# Shaping a nanobody against a Tim44/TimA family protein

The target is a bacterial putative adaptor protein of the Tim44/TimA family, possibly a single domain of it. Its site consists mainly of helices beside a stretch of β-strands.

Target sequence: TFEPEKFLDGSKMAYEMIVMSFADGDRKTLKSLLSREVFDGFVSAIADRESRGEKVQSSFVGINKAEIIGAEMKGNESHVTVRIISELISATLDKDDAVIDGDKEAVVEVKDVWTFARDTKSRDPNWKLVATEAED

Starting nanobody: QVQLQESGGGLVQAGGSLRLSCVASGRDADEDYMVWFRQAPGKERKFVAAISRKRTTYAESVKGRFTISRDNAKNTVHLQMNSLKPEDTAVYYCHSFNEPTLANYWGKGTQVTVSS

Co-folded model of the target and the binder:
Amino acid sequence: TFEPEKFLDGSKMAYEMIVMSFADGDRKTLKSLLSREVFDGFVSAIADRESRGEKVQSSFVGINKAEIIGAEMKGNESHVTVRIISELISATLDKDDAVIDGDKEAVVEVKDVWTFARDTKSRDPNWKLVATEAED
Amino acid sequence: QVQLQESGGGLVQAGGSLRLSCVASGRDADEDYMVWFRQAPGKERKFVAAISRKRTTYAESVKGRFTISRDNAKNTVHLQMNSLKPEDTAVYYCHSFNEPTLANYWGKGTQVTVSS
């Protein structure tokens, strides 16, 4: 039985974990939360950052809004799409610790449309992130 | 809606050249980390080349042979592939990543086949 409020609570926790794990380069955590395609994209960006000696310094401020905006079945998979509006502080530092993108103190609002999927015939209750989209 | 559309694939003899293009629509991708991946049959998807604003990065297996470039006016990324080898045979995928939002988009791929 699907419970929307419990789903949204879980999606908020997953959102924070994923954002912070990407910033930290924590591939193990990301692999457990992401589909293969999303994981490949995230890891490619992390690997490029590391090859240049760059670092991301990030702080998760909070989530202003999270709402389910769609749900559908694709074969045996349940897909739930969530609109998330969050506030983050993020800066990218080069190998000499100079800021090359973002700002160490400015709070920015981020608008995301994320889709989670779960195999309904599996005993694994966990959802994986299968799509990330920016809301303009 | 956001779409990435690859083109320029095909069949080519070893030693030949192809130029792939990836056109983004539905969003301005000029700040995105744009990547070409490739996937040979039965193999995992592998990084080929990337471009982010002013910097390019290449897999070791393609350095000196492939060149990635960006035309922001046309919201397009190109992959010029020279001195092609049978090992370059794969479906080539365009990928767009917006680091601030983690937005992650994939094209449907274009087939490149290099015959000996």

All structures and outcomes here are computed, not measured, with each effect drawn from a comparison of predicted interfaces. Each step makes swaps in the current lead, the best binder design so far. Numbering is sequential along each chain and follows no antibody scheme.

## The CDR loops and the helical face

Step 1. Do lysine in place of Arg27 and isoleucine in place of Leu102 strengthen or weaken the complex?

Prediction: They weaken it greatly. In CDR3, Leu102 nestles among target Val19, Phe22, Phe42 and Trp114, while CDR1's Arg27 only grazes the target. The variant cannot be placed reliably. Isoleucine's branching near the backbone may fit this hydrophobic pocket poorly.

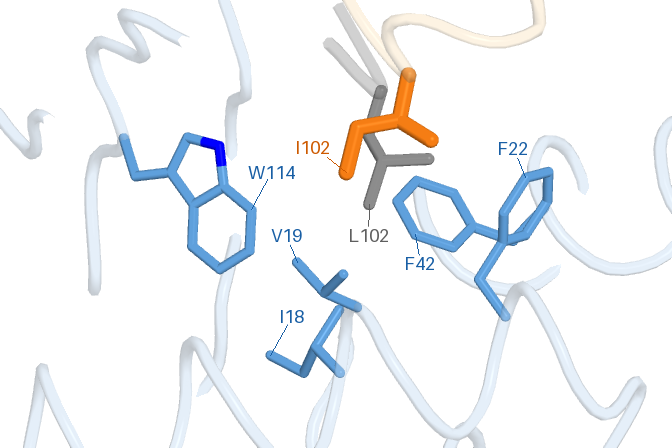
Isoleucine (new, orange) in place of Leu102 (old, gray), with target Val19, Phe22, Phe42 and Trp114 in blue. Dashes in these pictures mark polar contacts in a single prediction; some don't hold up in repeat predictions, and the text doesn't count them.

Step 2. With arginine in place of Ser52 and serine in place of Arg55, is the binder a weaker or stronger partner?

Prediction: Stronger, it appears. Binder Arg55 presses against the target's Arg52, positive against positive, and serine ends that contact. This may relieve repulsion, but the binder's new Arg52 lies near the same charge, so the explanation is incomplete. Both CDR2 swaps carry forward.

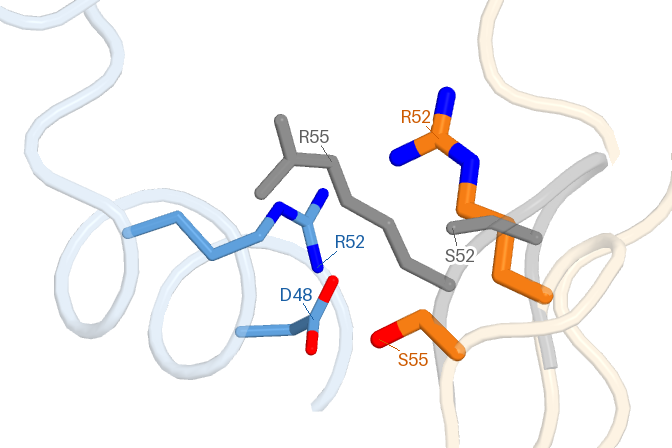
Arginine in place of Ser52 and serine in place of Arg55, near target Asp48 and Arg52.

## CDR3 along the strands

Step 3. Do histidine in place of Thr101 and tyrosine in place of Ala103 make the binder stick better?

Prediction: No, binding becomes much worse. Both original residues rest on target Ala134, and Ala103 also meets target Glu133. No dependable binding arrangement emerges, perhaps because rings crowd the strand.

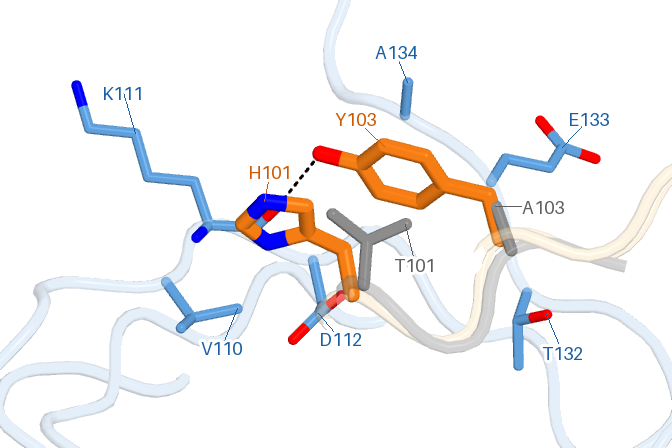
Histidine in place of Thr101 and tyrosine in place of Ala103, near target Val110, Glu133 and Ala134.

Step 4. What are tryptophan in place of Thr101 and arginine in place of Ala103 likely to do to binding?

Prediction: Likely diminish it sharply. Arginine could in principle pair with target Glu133, yet the complex becomes uncertain. Again, space beside the strand seems limited.

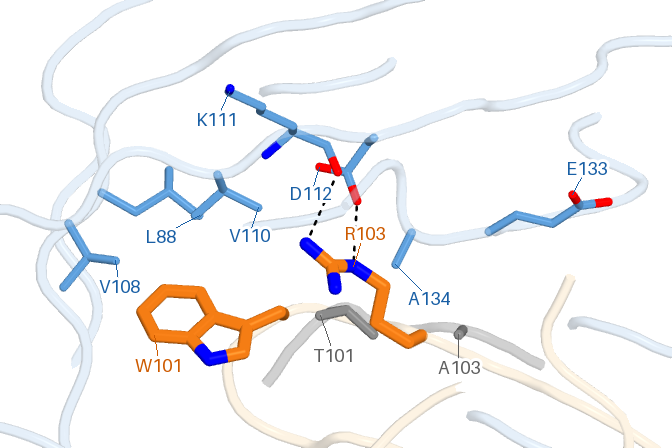
Tryptophan in place of Thr101 and arginine in place of Ala103, near target Val110, Glu133 and Ala134.

## The hydrophobic patch and its borders

Step 5. Do methionine in place of Phe97 and tyrosine in place of Asn104 strengthen or weaken the complex?

Prediction: They weaken it severely. Phe97 covers target Phe22, Gly41, Phe42 and Ala45, while Asn104 hydrogen-bonds to target Val38 and Thr132. The new contacts are too uncertain to read. Losing a flat ring at 97 or adding a bulky one at 104 could be responsible.

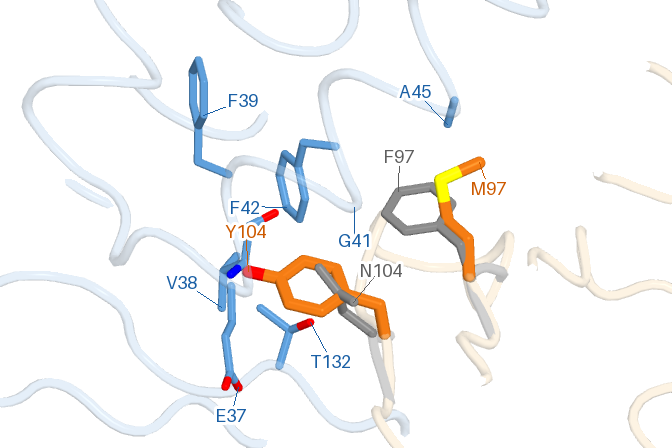
Methionine in place of Phe97 and tyrosine in place of Asn104, overlaid on the earlier pose near target Val38, Phe42 and Thr132.

Step 6. With phenylalanine in place of Tyr33 and aspartate in place of Leu102, is the binder a weaker or stronger partner?

Prediction: Far weaker, it appears, with no convincing fit. Phenylalanine lacks the hydroxyl with which Tyr33 can hydrogen-bond to target Ser44. Aspartate would bury a charge in the greasy pocket, plausibly the greater cost.

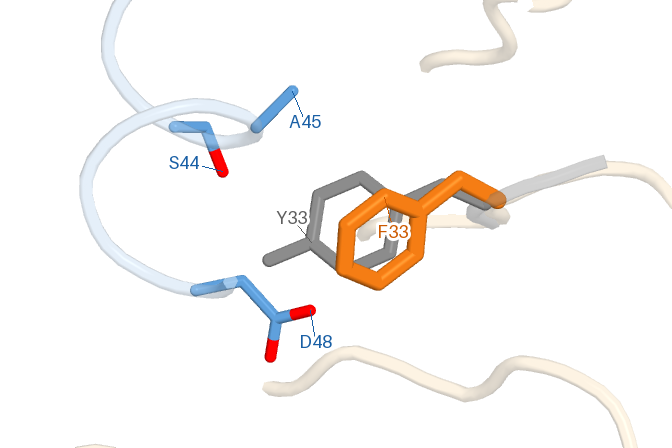
Phenylalanine in place of Tyr33, overlaid on the earlier pose near target Ser44, Ala45 and Asp48.

Step 7. Do glutamine in place of Val35 and tyrosine in place of Thr101 improve the binder's grip?

Prediction: No, they loosen it greatly. Val35 only brushes target Ser44, and Thr101 sits on target Ala134. The variant's placement is unresolved, and either larger side chain might obstruct a close approach.

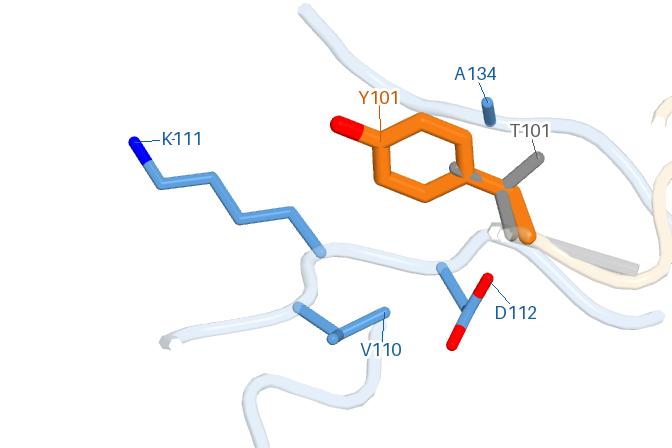
Tyrosine in place of Thr101, near target Val110, Asp112 and Ala134.

Step 8. How are tryptophan in place of Leu102 and serine in place of Tyr105 likely to affect binding?

Prediction: Likely reduce it steeply, leaving no trustworthy structure. Tryptophan may overfill leucine's pocket. Serine is probably too short to copy Tyr105, which lies against target Glu133 and hydrogen-bonds to the backbone of target Ala134.

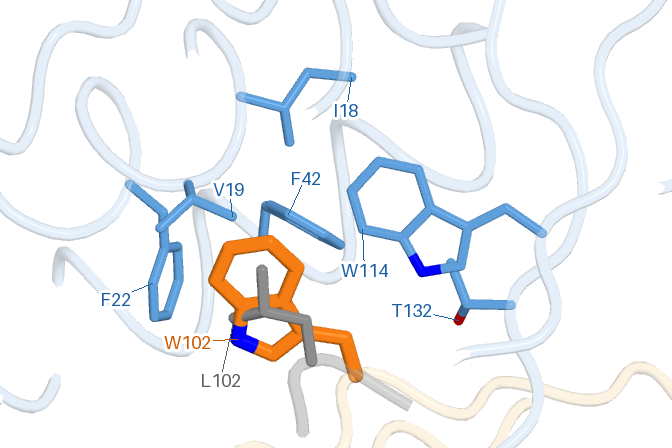
Tryptophan in place of Leu102, near target Val19, Phe22, Phe42 and Trp114.

Step 9. Do threonine in place of Tyr33 and glutamine in place of Asn104 strengthen or weaken the complex?

Prediction: They strengthen it. Gln104 keeps asparagine's hydrogen bonds and adds packing against target Val38 and Phe42. That gain seems to outweigh the losses: Thr33 makes no lasting contact, and binder Trp106 gives up its hydrogen bond to target Glu37. Both swaps enter the current lead.

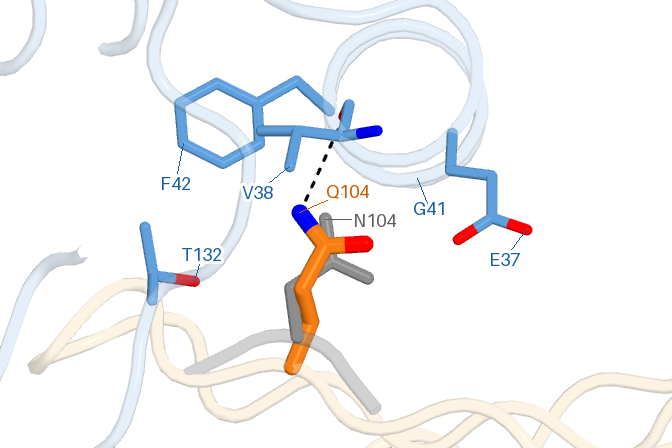
Glutamine in place of Asn104, near target Val38, Phe42 and Thr132.

## The charged rim and the CDR3 turn

Step 10. With tyrosine in place of Thr33 and arginine in place of Glu99, is the binder a weaker or stronger partner?

Prediction: Weaker, it appears. Tyr33 regains its helix contacts, and Arg99 forms salt bridges with target Glu54 and Asp101. However, Glu99's bridge to target Arg49 and its packing against target Phe22 disappear, and these may matter more.

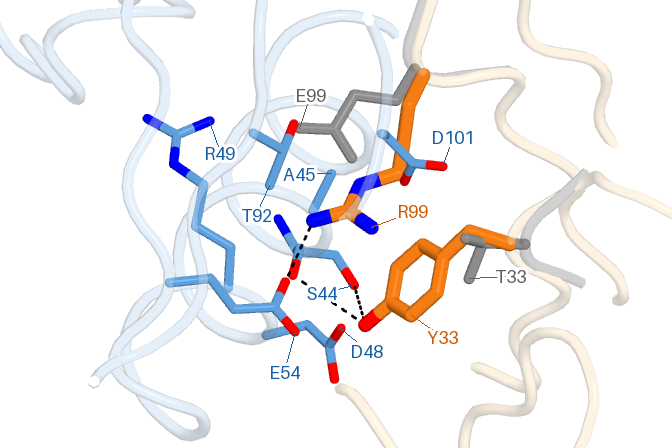
Tyrosine in place of Thr33 and arginine in place of Glu99, near target Ser44, Arg49, Glu54 and Asp101.

Step 11. Do aspartate in place of Arg53 and arginine in place of Glu99 make the binder stick better?

Prediction: No, binding worsens. Position 53 has no consistent contact before or after. Arg99 trades target Arg49 and Phe22 for target Asp101, suggesting that salt bridges are not interchangeable.

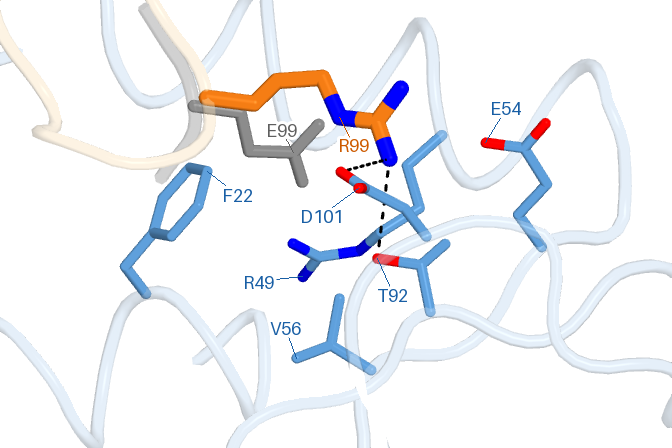
Arginine in place of Glu99, near target Phe22, Arg49 and Asp101.

Step 12. What are asparagine in place of Pro100 and serine in place of Ala103 likely to do to binding?

Prediction: Likely diminish it. Position 100 still only skims the target, and Ser103 retains alanine's contacts, so the contacts do not explain the result. Proline may help hold the loop's shape.

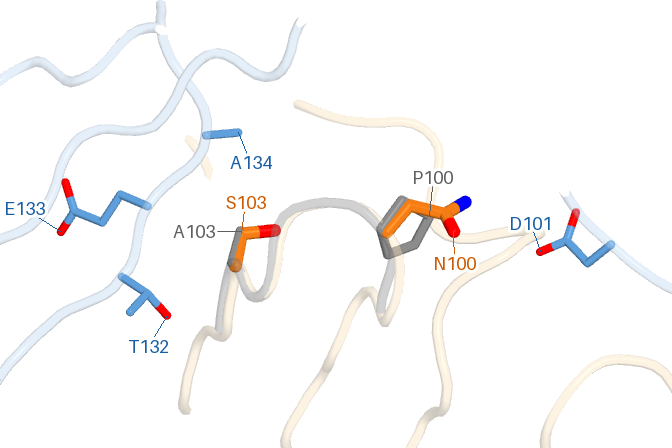
Asparagine in place of Pro100 and serine in place of Ala103, near target Asp101, Glu133 and Ala134.

Step 13. Do leucine in place of Glu99 and lysine in place of Pro100 strengthen or weaken the complex?

Prediction: They weaken it. Leu99 still meets target Phe22 but cannot pair with target Arg49, while Lys100 makes only glancing contact. The negative charge seems valuable, though losing proline may contribute.

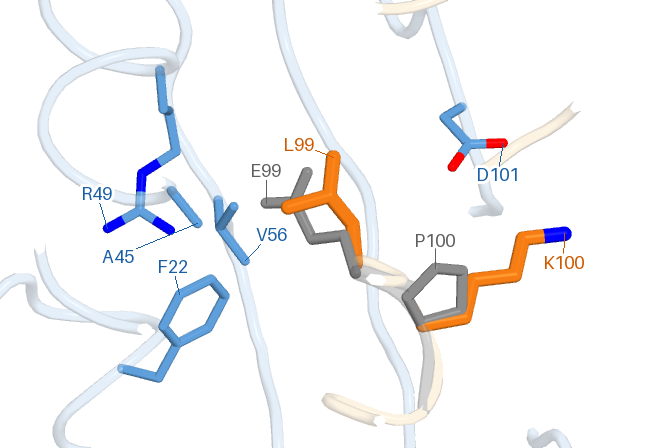
Leucine in place of Glu99 and lysine in place of Pro100, near target Phe22, Arg49 and Asp101.

## CDR3 across helices and strands

Step 14. With isoleucine in place of Phe97 and serine in place of Leu102, is the binder a weaker or stronger partner?

Prediction: Much weaker, it appears. Both original side chains lean on target Phe22 and Phe42. The variant finds no credible position, probably because it sheds so much hydrophobic surface.

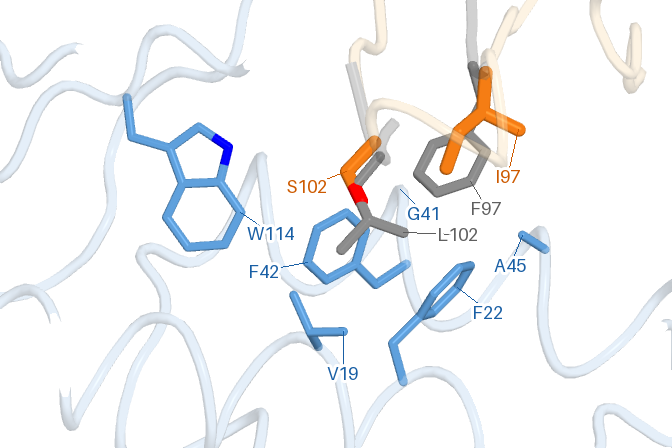
Isoleucine in place of Phe97 and serine in place of Leu102, near target Phe22, Phe42 and Trp114.

Step 15. Do leucine in place of His95 and valine in place of Thr101 help the binder hold on?

Prediction: No, binding is far worse. Leu95 meets target Gly41 as histidine does, while position 101 shifts from target Ala134 to Val110. Binder Val35 and Ser55 even gain contacts, so the size of the drop is unexplained.

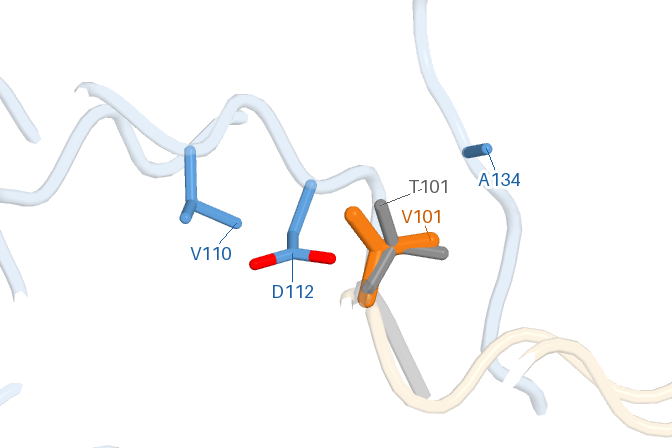
Valine in place of Thr101, near target Val110, Asp112 and Ala134.

Step 16. How are phenylalanine in place of Leu102 and isoleucine in place of Tyr105 likely to affect binding?

Prediction: Likely diminish it greatly. Phe102 reaches the same pocket residues as leucine, but Ile105 loses tyrosine's contact with target Glu133. That loss, a strained pocket, or both could be the cause.

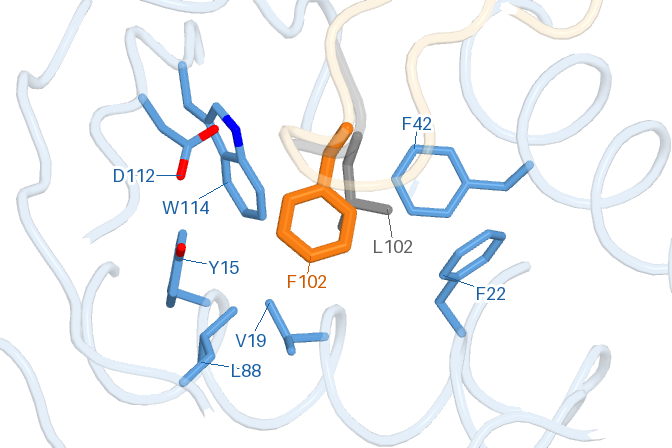
Phenylalanine in place of Leu102, near target Val19, Phe22, Phe42 and Trp114.

Step 17. Do tyrosine in place of Thr33 and leucine in place of Gln104 strengthen or weaken the complex?

Prediction: They strengthen it. Tyr33 again hydrogen-bonds to target Ser44 and rests against target Ala45 and Asp48. Leu104 loses the hydrogen bond to target Val38 but still packs against that residue and target Phe42, nonpolar neighbours that probably suit it. Its backbone bonds to target Thr132 persist. Both swaps carry forward.

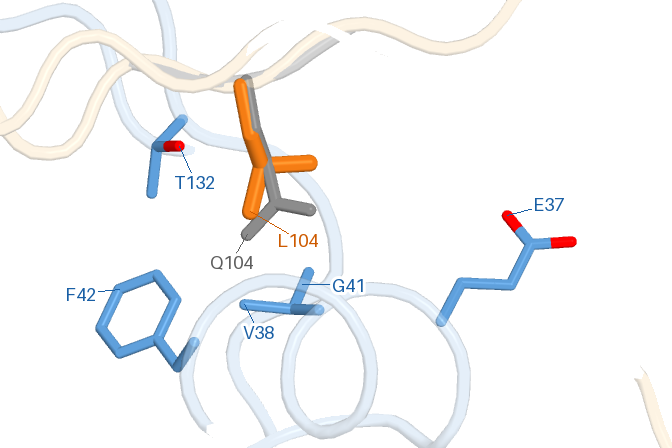
Leucine in place of Gln104, near target Val38, Phe42 and Thr132.

Step 18. With arginine in place of Glu99 and lysine in place of Pro100, is the binder a weaker or stronger partner?

Prediction: Far weaker, it appears. Arg99 pairs with target Glu54, and Lys100 with target Asp101. These bridges seemingly cannot offset losing proline along with Glu99's contacts to target Arg49 and Phe22.

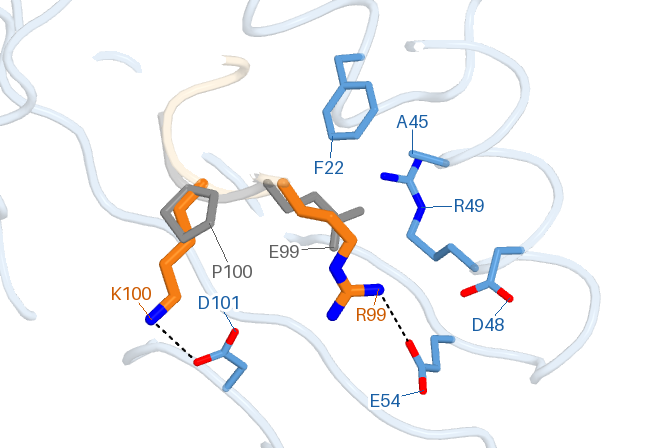
Arginine in place of Glu99 and lysine in place of Pro100, near target Arg49, Glu54 and Asp101.

## The whole interface

The best design comes from step 17: QVQLQESGGGLVQAGGSLRLSCVASGRDADEDYMVWFRQAPGKERKFVAAIRRKSTTYAESVKGRFTISRDNAKNTVHLQMNSLKPEDTAVYYCHSFNEPTLALYWGKGTQVTVSS

It is predicted to bind far better than the start, carrying arginine in place of Ser52, serine in place of Arg55 and leucine in place of Asn104. Only Leu104 separates it from the step 2 design, so that swap accounts for the predicted gain between them.

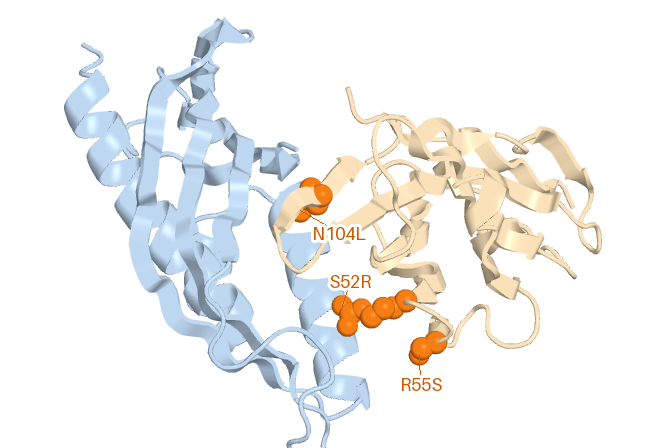
The final complex, with the target pale blue, the binder pale orange and side chains that differ from the start as orange spheres.

The predictions favor an interface carried by CDR3: an aromatic Phe97 against the helices, Leu102 in the hydrophobic pocket, and a nonpolar Leu104 whose backbone pairs with target Thr132. Along the strands they favor compact Thr101 and Ala103, with Tyr105 lying on target Glu133.

Around this core, the favored design pairs Glu99 with target Arg49 and Tyr33 with target Ser44. Its CDR2 arginine sits at 52 and bridges to target Asp48, while framework Glu44 and Arg45 bridge to target Arg36 and Glu37, respectively.

Because the swaps come in pairs, individual blame is tentative. Still, the predictions argue against replacing binder Leu102 or Phe97, adding bulk at 101 or 103, removing Pro100, or giving up the negative charge at 99, even in exchange for new salt bridges.